Client: Which surface of the target does the binder cover?

Consultant: Mostly a helix near the C-terminus, with the tail that follows it and neighbouring strands. The target is a DUF2249 domain-containing protein from Thalassomonas, possibly just one domain of it. The structures and outcomes here all come from computational prediction, not measurement.

Client: The binder is an antibody Fv, and I number residues sequentially along each chain.

Target: MDEIYLDVSELAPPDPMSKILMALAELQAGQYLRVAHSREPVPLYEKLQPAGWGYSCQVNSPDAANQGAENPNTAIRYFIYIYRLAEQDRLLDYLLATDKARL

Starting design: VH: EVKLVESGGGLGQPGGSLRLSCATSGFTFSDHMMNWARQPPGKALEWLGFIAGEEYDGTTEYSASVKGRFTISRDNSQGILYLQMNTLRAEDSATYYCARTDDQVIKYWGQGTSVTVSS VL: DVLMTQTPLSLPVSLGDQASISCRFSQSVQFFNGINLVEWYLQKSGQSPKLLIYKASNRASGVPDRFSGSGSGTDFTLKISRVEAEDLGVYYCFQSLHRPPTFGGGTKLEIK

Predicted structure:
Amino acid sequence: MDEIYLDVSELAPPDPMSKILMALAELQAGQYLRVAHSREPVPLYEKLQPAGWGYSCQVNSPDAANQGAENPNTAIRYFIYIYRLAEQDRLLDYLLATDKARL
Amino acid sequence: EVKLVESGGGLGQPGGSLRLSCATSGFTFSDHMMNWARQPPGKALEWLGFIAGEEYDGTTEYSASVKGRFTISRDNSQGILYLQMNTLRAEDSATYYCARTDDQVIKYWGQGTSVTVSS
Amino acid sequence: DVLMTQTPLSLPVSLGDQASISCRFSQSVQFFNGINLVEWYLQKSGQSPKLLIYKASNRASGVPDRFSGSGSGTDFTLKISRVEAEDLGVYYCFQSLHRPPTFGGGTKLEIK
Repeated sequence: MDEIYLDVSELAPPDPMSKILMALAELQAGQYLRVAHSREPVPLYEKLQPAGWGYSCQVNSPDAANQGAENPNTAIRYFIYIYRLAEQDRLLDYLLATDKARL
Repeated sequence: EVKLVESGGGLGQPGGSLRLSCATSGFTFSDHMMNWARQPPGKALEWLGFIAGEEYDGTTEYSASVKGRFTISRDNSQGILYLQMNTLRAEDSATYYCARTDDQVIKYWGQGTSVTVSS
Repeated sequence: DVLMTQTPLSLPVSLGDQASISCRFSQSVQFFNGINLVEWYLQKSGQSPKLLIYKASNRASGVPDRFSGSGSGTDFTLKISRVEAEDLGVYYCFQSLHRPPTFGGGTKLEIK
């Protein structure tokens, strides 16, 4: 599996939605999207499910002692994984076998 | 039939080394993530580490309790999983299990091999 | 590391009783929508662990219907509807989403 990374955490609506949808339109089989976002994009989910996209939203909660030193971008509050639902098991195997599941 | 058989346990000395083996059969060994776990007498199970299958280049991970002292390796041609245990401590005394992951779940376990590190 | 608490440590029962075992986590173990990476194992005296329930609620092959798993996110339960003698032993929950993967402290199911 190959990750396509997209940081929309500093963009104002509607630009995050537009960039995510454009990235999904270009996403190839065996690729998945990891989106860094300032908020949970709940309206997006209603578009994803009917189109055969799976998703998972993870809260970015770095250790407060290390946040300023190791991750200066505090706009990233969430990471959203978006993937073809048919590839869900393959993606989960990949994420657990590699460091990619470690936010 | 999937089989996992650990061997190489026995008495060890503090600061010494032991190497455990897990002989496998009944599946394509190179395709599967393999795990080591242990259980001290009368205590809970402890996960020690994994080694990924060939698709993920045999990437390893370790628990903090053994990282830097233990090394997981595999021989895909013979279907054998290894645990190299260096710098042994009394707290390493346990039954050691190898286990196979299926579909993100540790499903098959060996019978275990006993390690005793003299105090 | 994820903190996990398995309760009770010891569960004395009579045969035929219902038994309930809990596992709780300091962080969610749900990664994909509907996928909770929690397993339940039974270890009988002198034996290796055997998988009972995978991904929170799915019975492994050959596991009787009296075993059921439930929960999501941070709070999970294993239930045995009618305890039989072959069910006695130590039960472990296990999570594999957060590294390191961890086992619970165990619950000894034993006769009163």

In the first trial, would changing light phenylalanine 32 to methionine compromise the binder's hold?

Consultant: Unlikely; the predicted hold stays about the same. Phe32 rests against target Tyr83, Gln88, Leu91, Leu92 and Leu95. Methionine keeps Tyr83, Leu91 and Leu92, so a flexible hydrophobic side chain seems an adequate stand-in. Nearby, light Asn33 gains a hydrogen bond while heavy Gln104 and light Phe31 lose some. We keep the starting design.

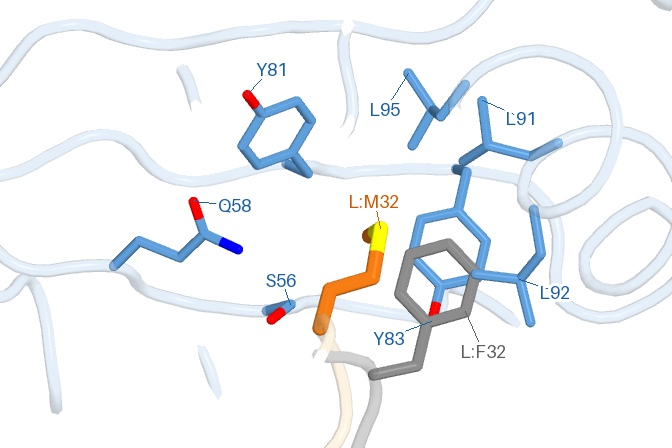
Light phenylalanine 32 to methionine near target Tyr83, Leu91 and Leu92, with the old side chain gray, the new one orange and target residues blue. Here and below, any dashes link polar atoms that lie close in one sampled model; the text follows the consensus of the predictions, so the two can differ.

Client: Does light phenylalanine 31 to histidine improve binding?

Consultant: No, predicted binding is far worse. Phe31 lies against target Gln58, Tyr81 and Leu95, and its backbone hydrogen-bonds to Ser56 and Gln58. With histidine, the complex cannot be placed reliably. A smaller, more polar ring may suit this largely hydrophobic patch poorly.

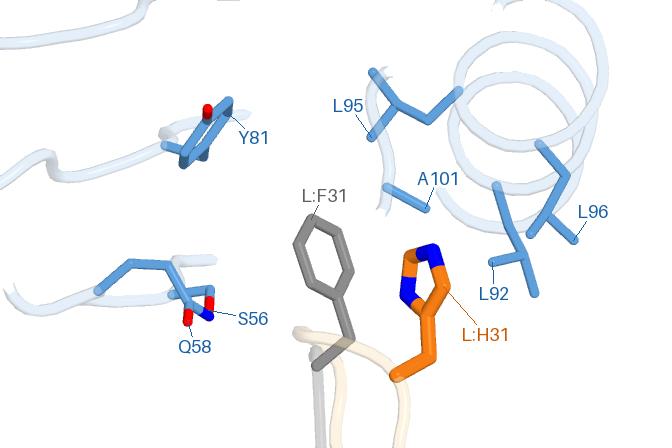
Light phenylalanine 31 to histidine near target Gln58, Tyr81 and Leu95.

Client: Tell me whether heavy methionine 33 to phenylalanine, together with heavy aspartate 103 to lysine, leaves binding better or worse.

Consultant: Better, by prediction, and this becomes the best design so far. Met33 touches target Ala97, while phenylalanine covers Asp93 too. Asp103 only grazes target Asp93, whereas lysine forms a salt bridge with Asp89, a natural fit for this acidic stretch. Light Phe31 also shifts from target Ser56 and Gln58 toward Leu96 and Ala101. This trial alone cannot divide the credit between the substitutions.

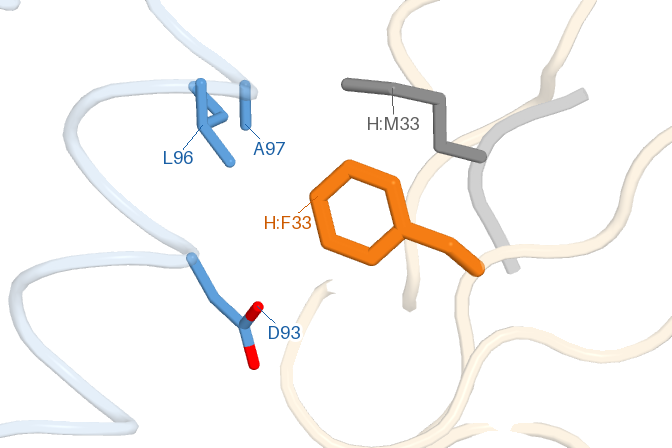
Heavy methionine 33 to phenylalanine near target Asp93, Leu96 and Ala97.

Client: If that design acquires heavy phenylalanine 33 to tyrosine, which way does binding move?

Consultant: Downward, most likely. Tyrosine keeps the ring's contacts with target Asp93 and Ala97 and adds a hydrogen bond to the Asp93 backbone. Perhaps that bond fails to repay the cost of pulling a hydroxyl out of water. Phenylalanine stays.

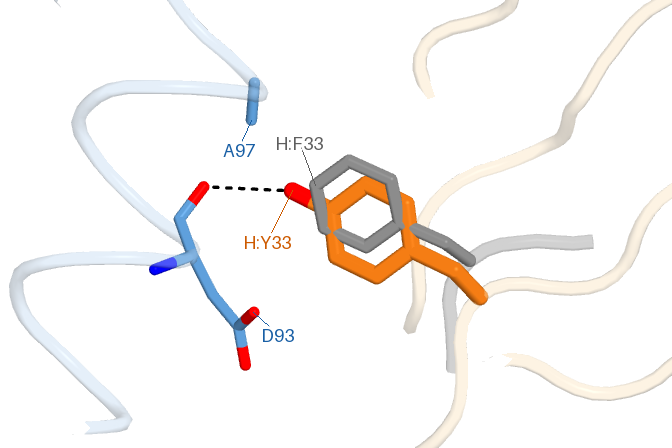
Heavy phenylalanine 33 to tyrosine near target Asp93 and Ala97.

Client: Would heavy glutamine 104 to leucine compromise the hold?

Consultant: Yes, the predicted hold weakens greatly. Gln104 sits against target Leu92 and Leu96 while hydrogen-bonding to Asp93 and the Asp89 backbone. Leucine preserves the packing but can make neither bond, and the neighbouring heavy Lys103 loses its salt bridge. The polar tip appears to anchor this loop.

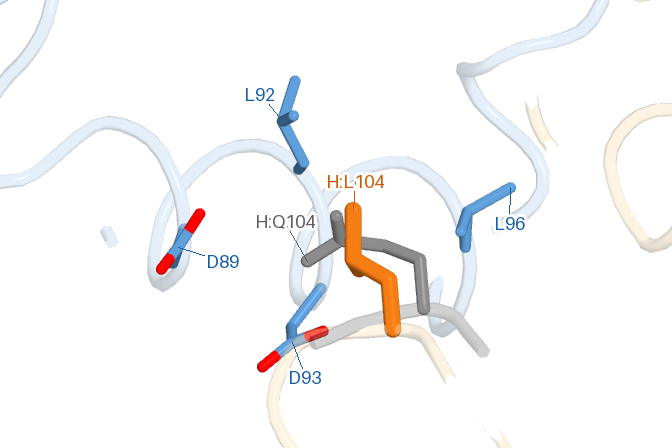
Heavy glutamine 104 to leucine near target Asp89, Leu92, Asp93 and Leu96.

Client: Does light leucine 97 to histidine improve binding?

Consultant: No, the prediction is roughly neutral. Leucine just brushes target Leu96, and histidine just brushes Ala101, so little seems at stake. Heavy Gln104 gains a hydrogen bond to target Asp89 without evident benefit. Leucine stays.

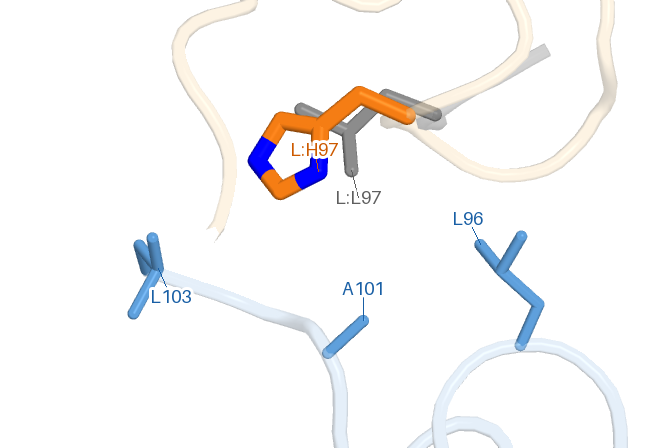
Light leucine 97 to histidine near target Leu96 and Ala101.

Client: Does heavy phenylalanine 33 to aspartate leave binding better or worse than the best design so far?

Consultant: Far worse, as modelled. The ring's packing on target Asp93 and Ala97 disappears, and aspartate finds no lasting contact. A negative charge is probably also unwelcome so near Asp93.

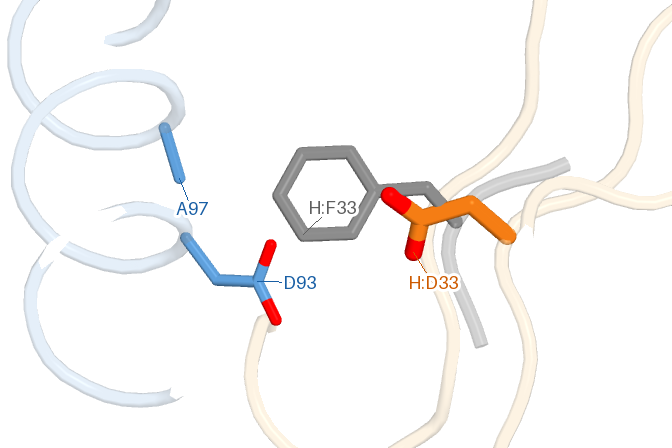
Heavy phenylalanine 33 to aspartate near target Asp93 and Ala97.

Client: Suppose we change light serine 96 to aspartate. Where does binding go?

Consultant: Downward, most likely. Both side chains make only glancing contact with target Leu96, so the contacts do not explain the drop.

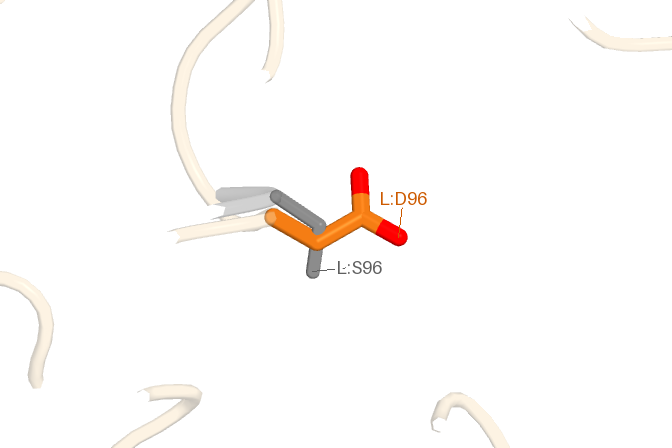
Light serine 96 to aspartate, with no target residue close enough to draw.

Client: Would light isoleucine 35 to valine loosen the hold?

Consultant: Unlikely; it probably stays the same. Ile35 by now only skims target Gln88 and Leu92, and the shorter valine gives up that marginal contact. Heavy Gln104 again picks up a bond to target Asp89, but we keep isoleucine.

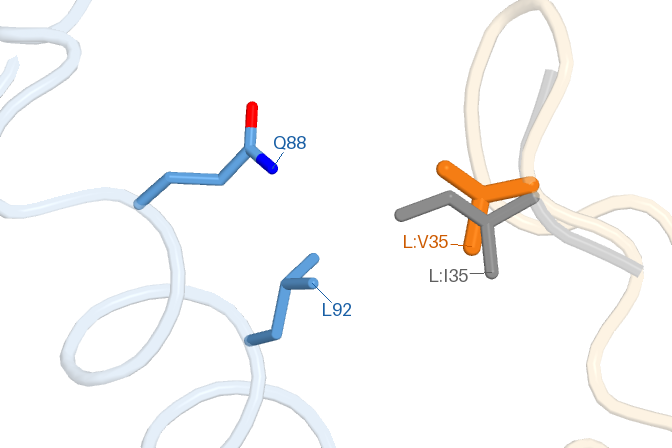
Light isoleucine 35 to valine near target Gln88 and Leu92.

Client: Does light proline 101 to histidine improve binding?

Consultant: Yes, in the prediction, and it is carried forward. Neither residue touches the target consistently, so the effect is presumably indirect, perhaps through loop shape. The backbone of light Phe32 gains hydrogen bonds to target Ser56 and Gln58, though its contact with Leu91 goes, and heavy Gln104 gains a bond to Asp89.

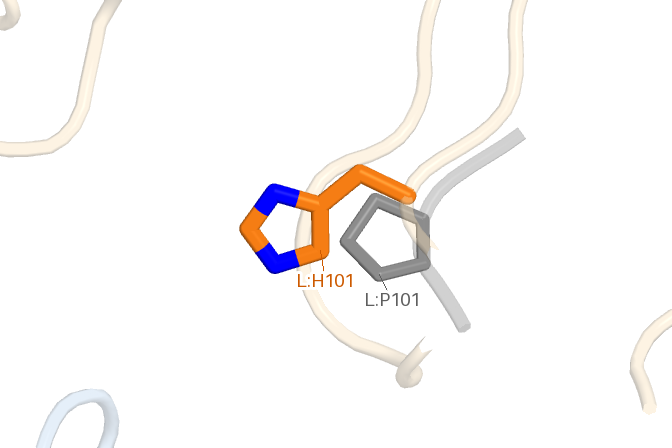
Light proline 101 to histidine, with no target residue close enough to draw.

Client: Tell me whether heavy lysine 103 to tyrosine, with light lysine 55 to histidine, makes binding better or worse.

Consultant: Far worse, computationally. Heavy Lys103 forms a salt bridge with target Asp89, and light Lys55 sits just within reach of it. With both replaced, no dependable bound arrangement emerges. Losing positive charge around Asp89 is a plausible cause, but neither substitution can be blamed alone.

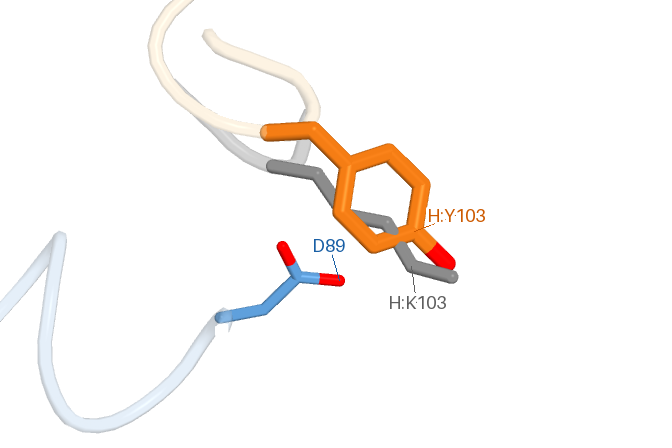
Heavy lysine 103 to tyrosine near target Asp89.

Client: If the only substitution is heavy lysine 103 to aspartate, which way does binding move?

Consultant: Sharply downward, most likely. Restoring the starting residue swaps the salt bridge with target Asp89 for two negative charges side by side. Heavy Gln104 and light Phe32 also lose hydrogen bonds, which small gains elsewhere do not offset. This isolates position 103 and supports lysine there.

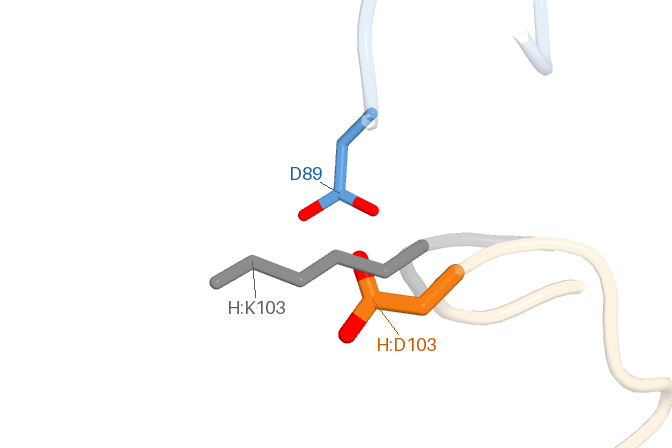
Heavy lysine 103 to aspartate near target Asp89.

Client: Would heavy phenylalanine 33 to glutamine compromise the hold?

Consultant: Yes, it probably would. Glutamine keeps no stable contact where the ring covers target Asp93 and Ala97. Heavy Tyr56 and Thr59 lose contacts too, although heavy Gln104 and light Asn33 gain some. With the tyrosine and aspartate results, this suggests a preference for a large, nonpolar side chain.

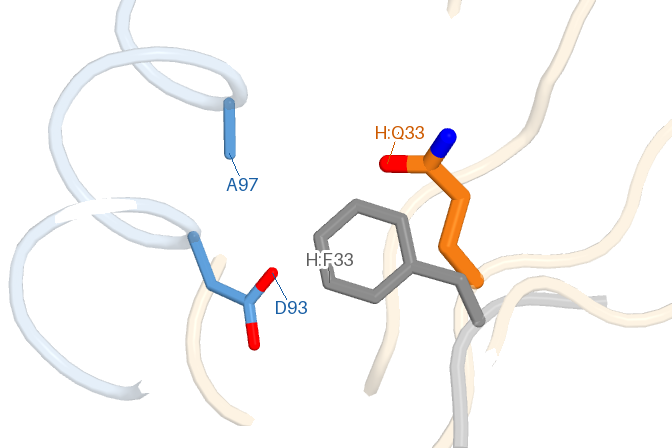
Heavy phenylalanine 33 to glutamine near target Asp93 and Ala97.

Client: Does light glutamine 27 to aspartate improve binding?

Consultant: No, it is predicted to be roughly neutral. Glutamine has no regular partner, while aspartate forms a salt bridge with Arg102 in the target's tail. Such a peripheral pair may gain little over contact with water. Glutamine stays.

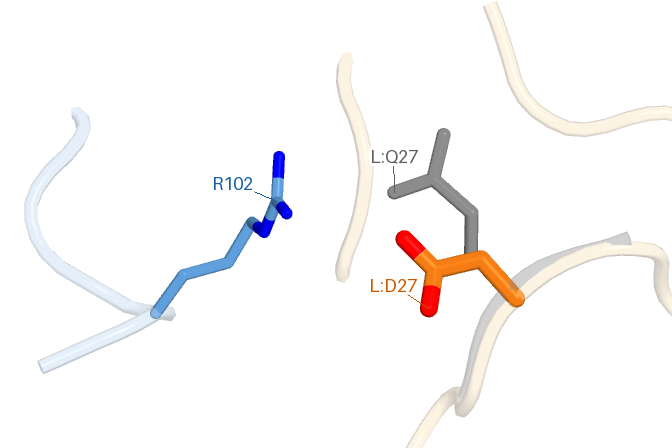
Light glutamine 27 to aspartate near target Arg102.

Client: Does light leucine 37 to serine leave binding better or worse?

Consultant: Better, by prediction, so we keep it. Leucine lies against target Leu96, and serine gives up that contact. However, light Lys55 now forms a salt bridge with target Asp89, light Asn33 hydrogen-bonds to Tyr83, and light Phe32 regains Leu91, while heavy Gln104 loses one bond to Asp89. Removing bulk may let these neighbours settle more favorably.

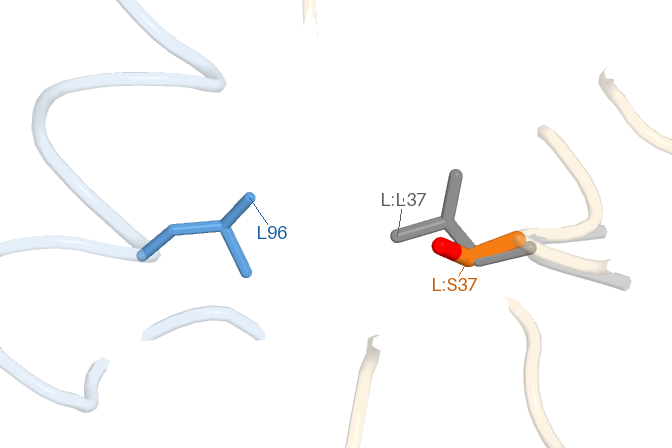
Light leucine 37 to serine near target Leu96.

Client: Which design is best overall?

Consultant: That last one, predicted to bind far better than the start, with a confidently modelled interface. It carries heavy methionine 33 to phenylalanine, heavy aspartate 103 to lysine, light proline 101 to histidine and light leucine 37 to serine.

Final design: VH: EVKLVESGGGLGQPGGSLRLSCATSGFTFSDHFMNWARQPPGKALEWLGFIAGEEYDGTTEYSASVKGRFTISRDNSQGILYLQMNTLRAEDSATYYCARTDKQVIKYWGQGTSVTVSS VL: DVLMTQTPLSLPVSLGDQASISCRFSQSVQFFNGINSVEWYLQKSGQSPKLLIYKASNRASGVPDRFSGSGSGTDFTLKISRVEAEDLGVYYCFQSLHRPHTFGGGTKLEIK

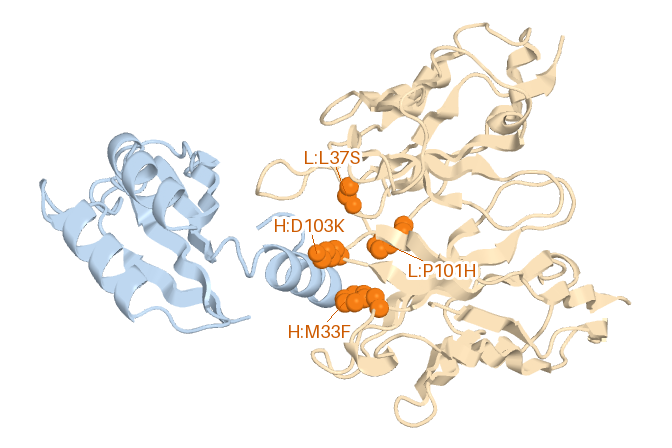
The whole final complex, with the target pale blue, the binder pale orange and side chains that differ from the start as orange spheres.

Client: So what does this target want from a binder?

Consultant: The predictions favor positive charge beside target Asp89, from heavy Lys103 and light Lys55, and a hydrogen-bonding glutamine at heavy 104. They favor phenylalanine at heavy 33, over target Asp93 and Ala97, and large hydrophobic side chains at light 31 and 32, against the helix's leucines and the strands' tyrosines. Serine at light 37 and histidine at light 101 seem to help indirectly. Heavy Tyr56 on the helix, and the salt bridges from heavy Glu55 to target Arg90 and light Arg99 to target Asp99, also support the modelled interface but remain untested.

The predictions argue against aspartate at heavy 103 or light 96, polar groups at heavy 33, histidine at light 31 and leucine at heavy 104. They also caution that an extra hydrogen bond or salt bridge need not improve a design.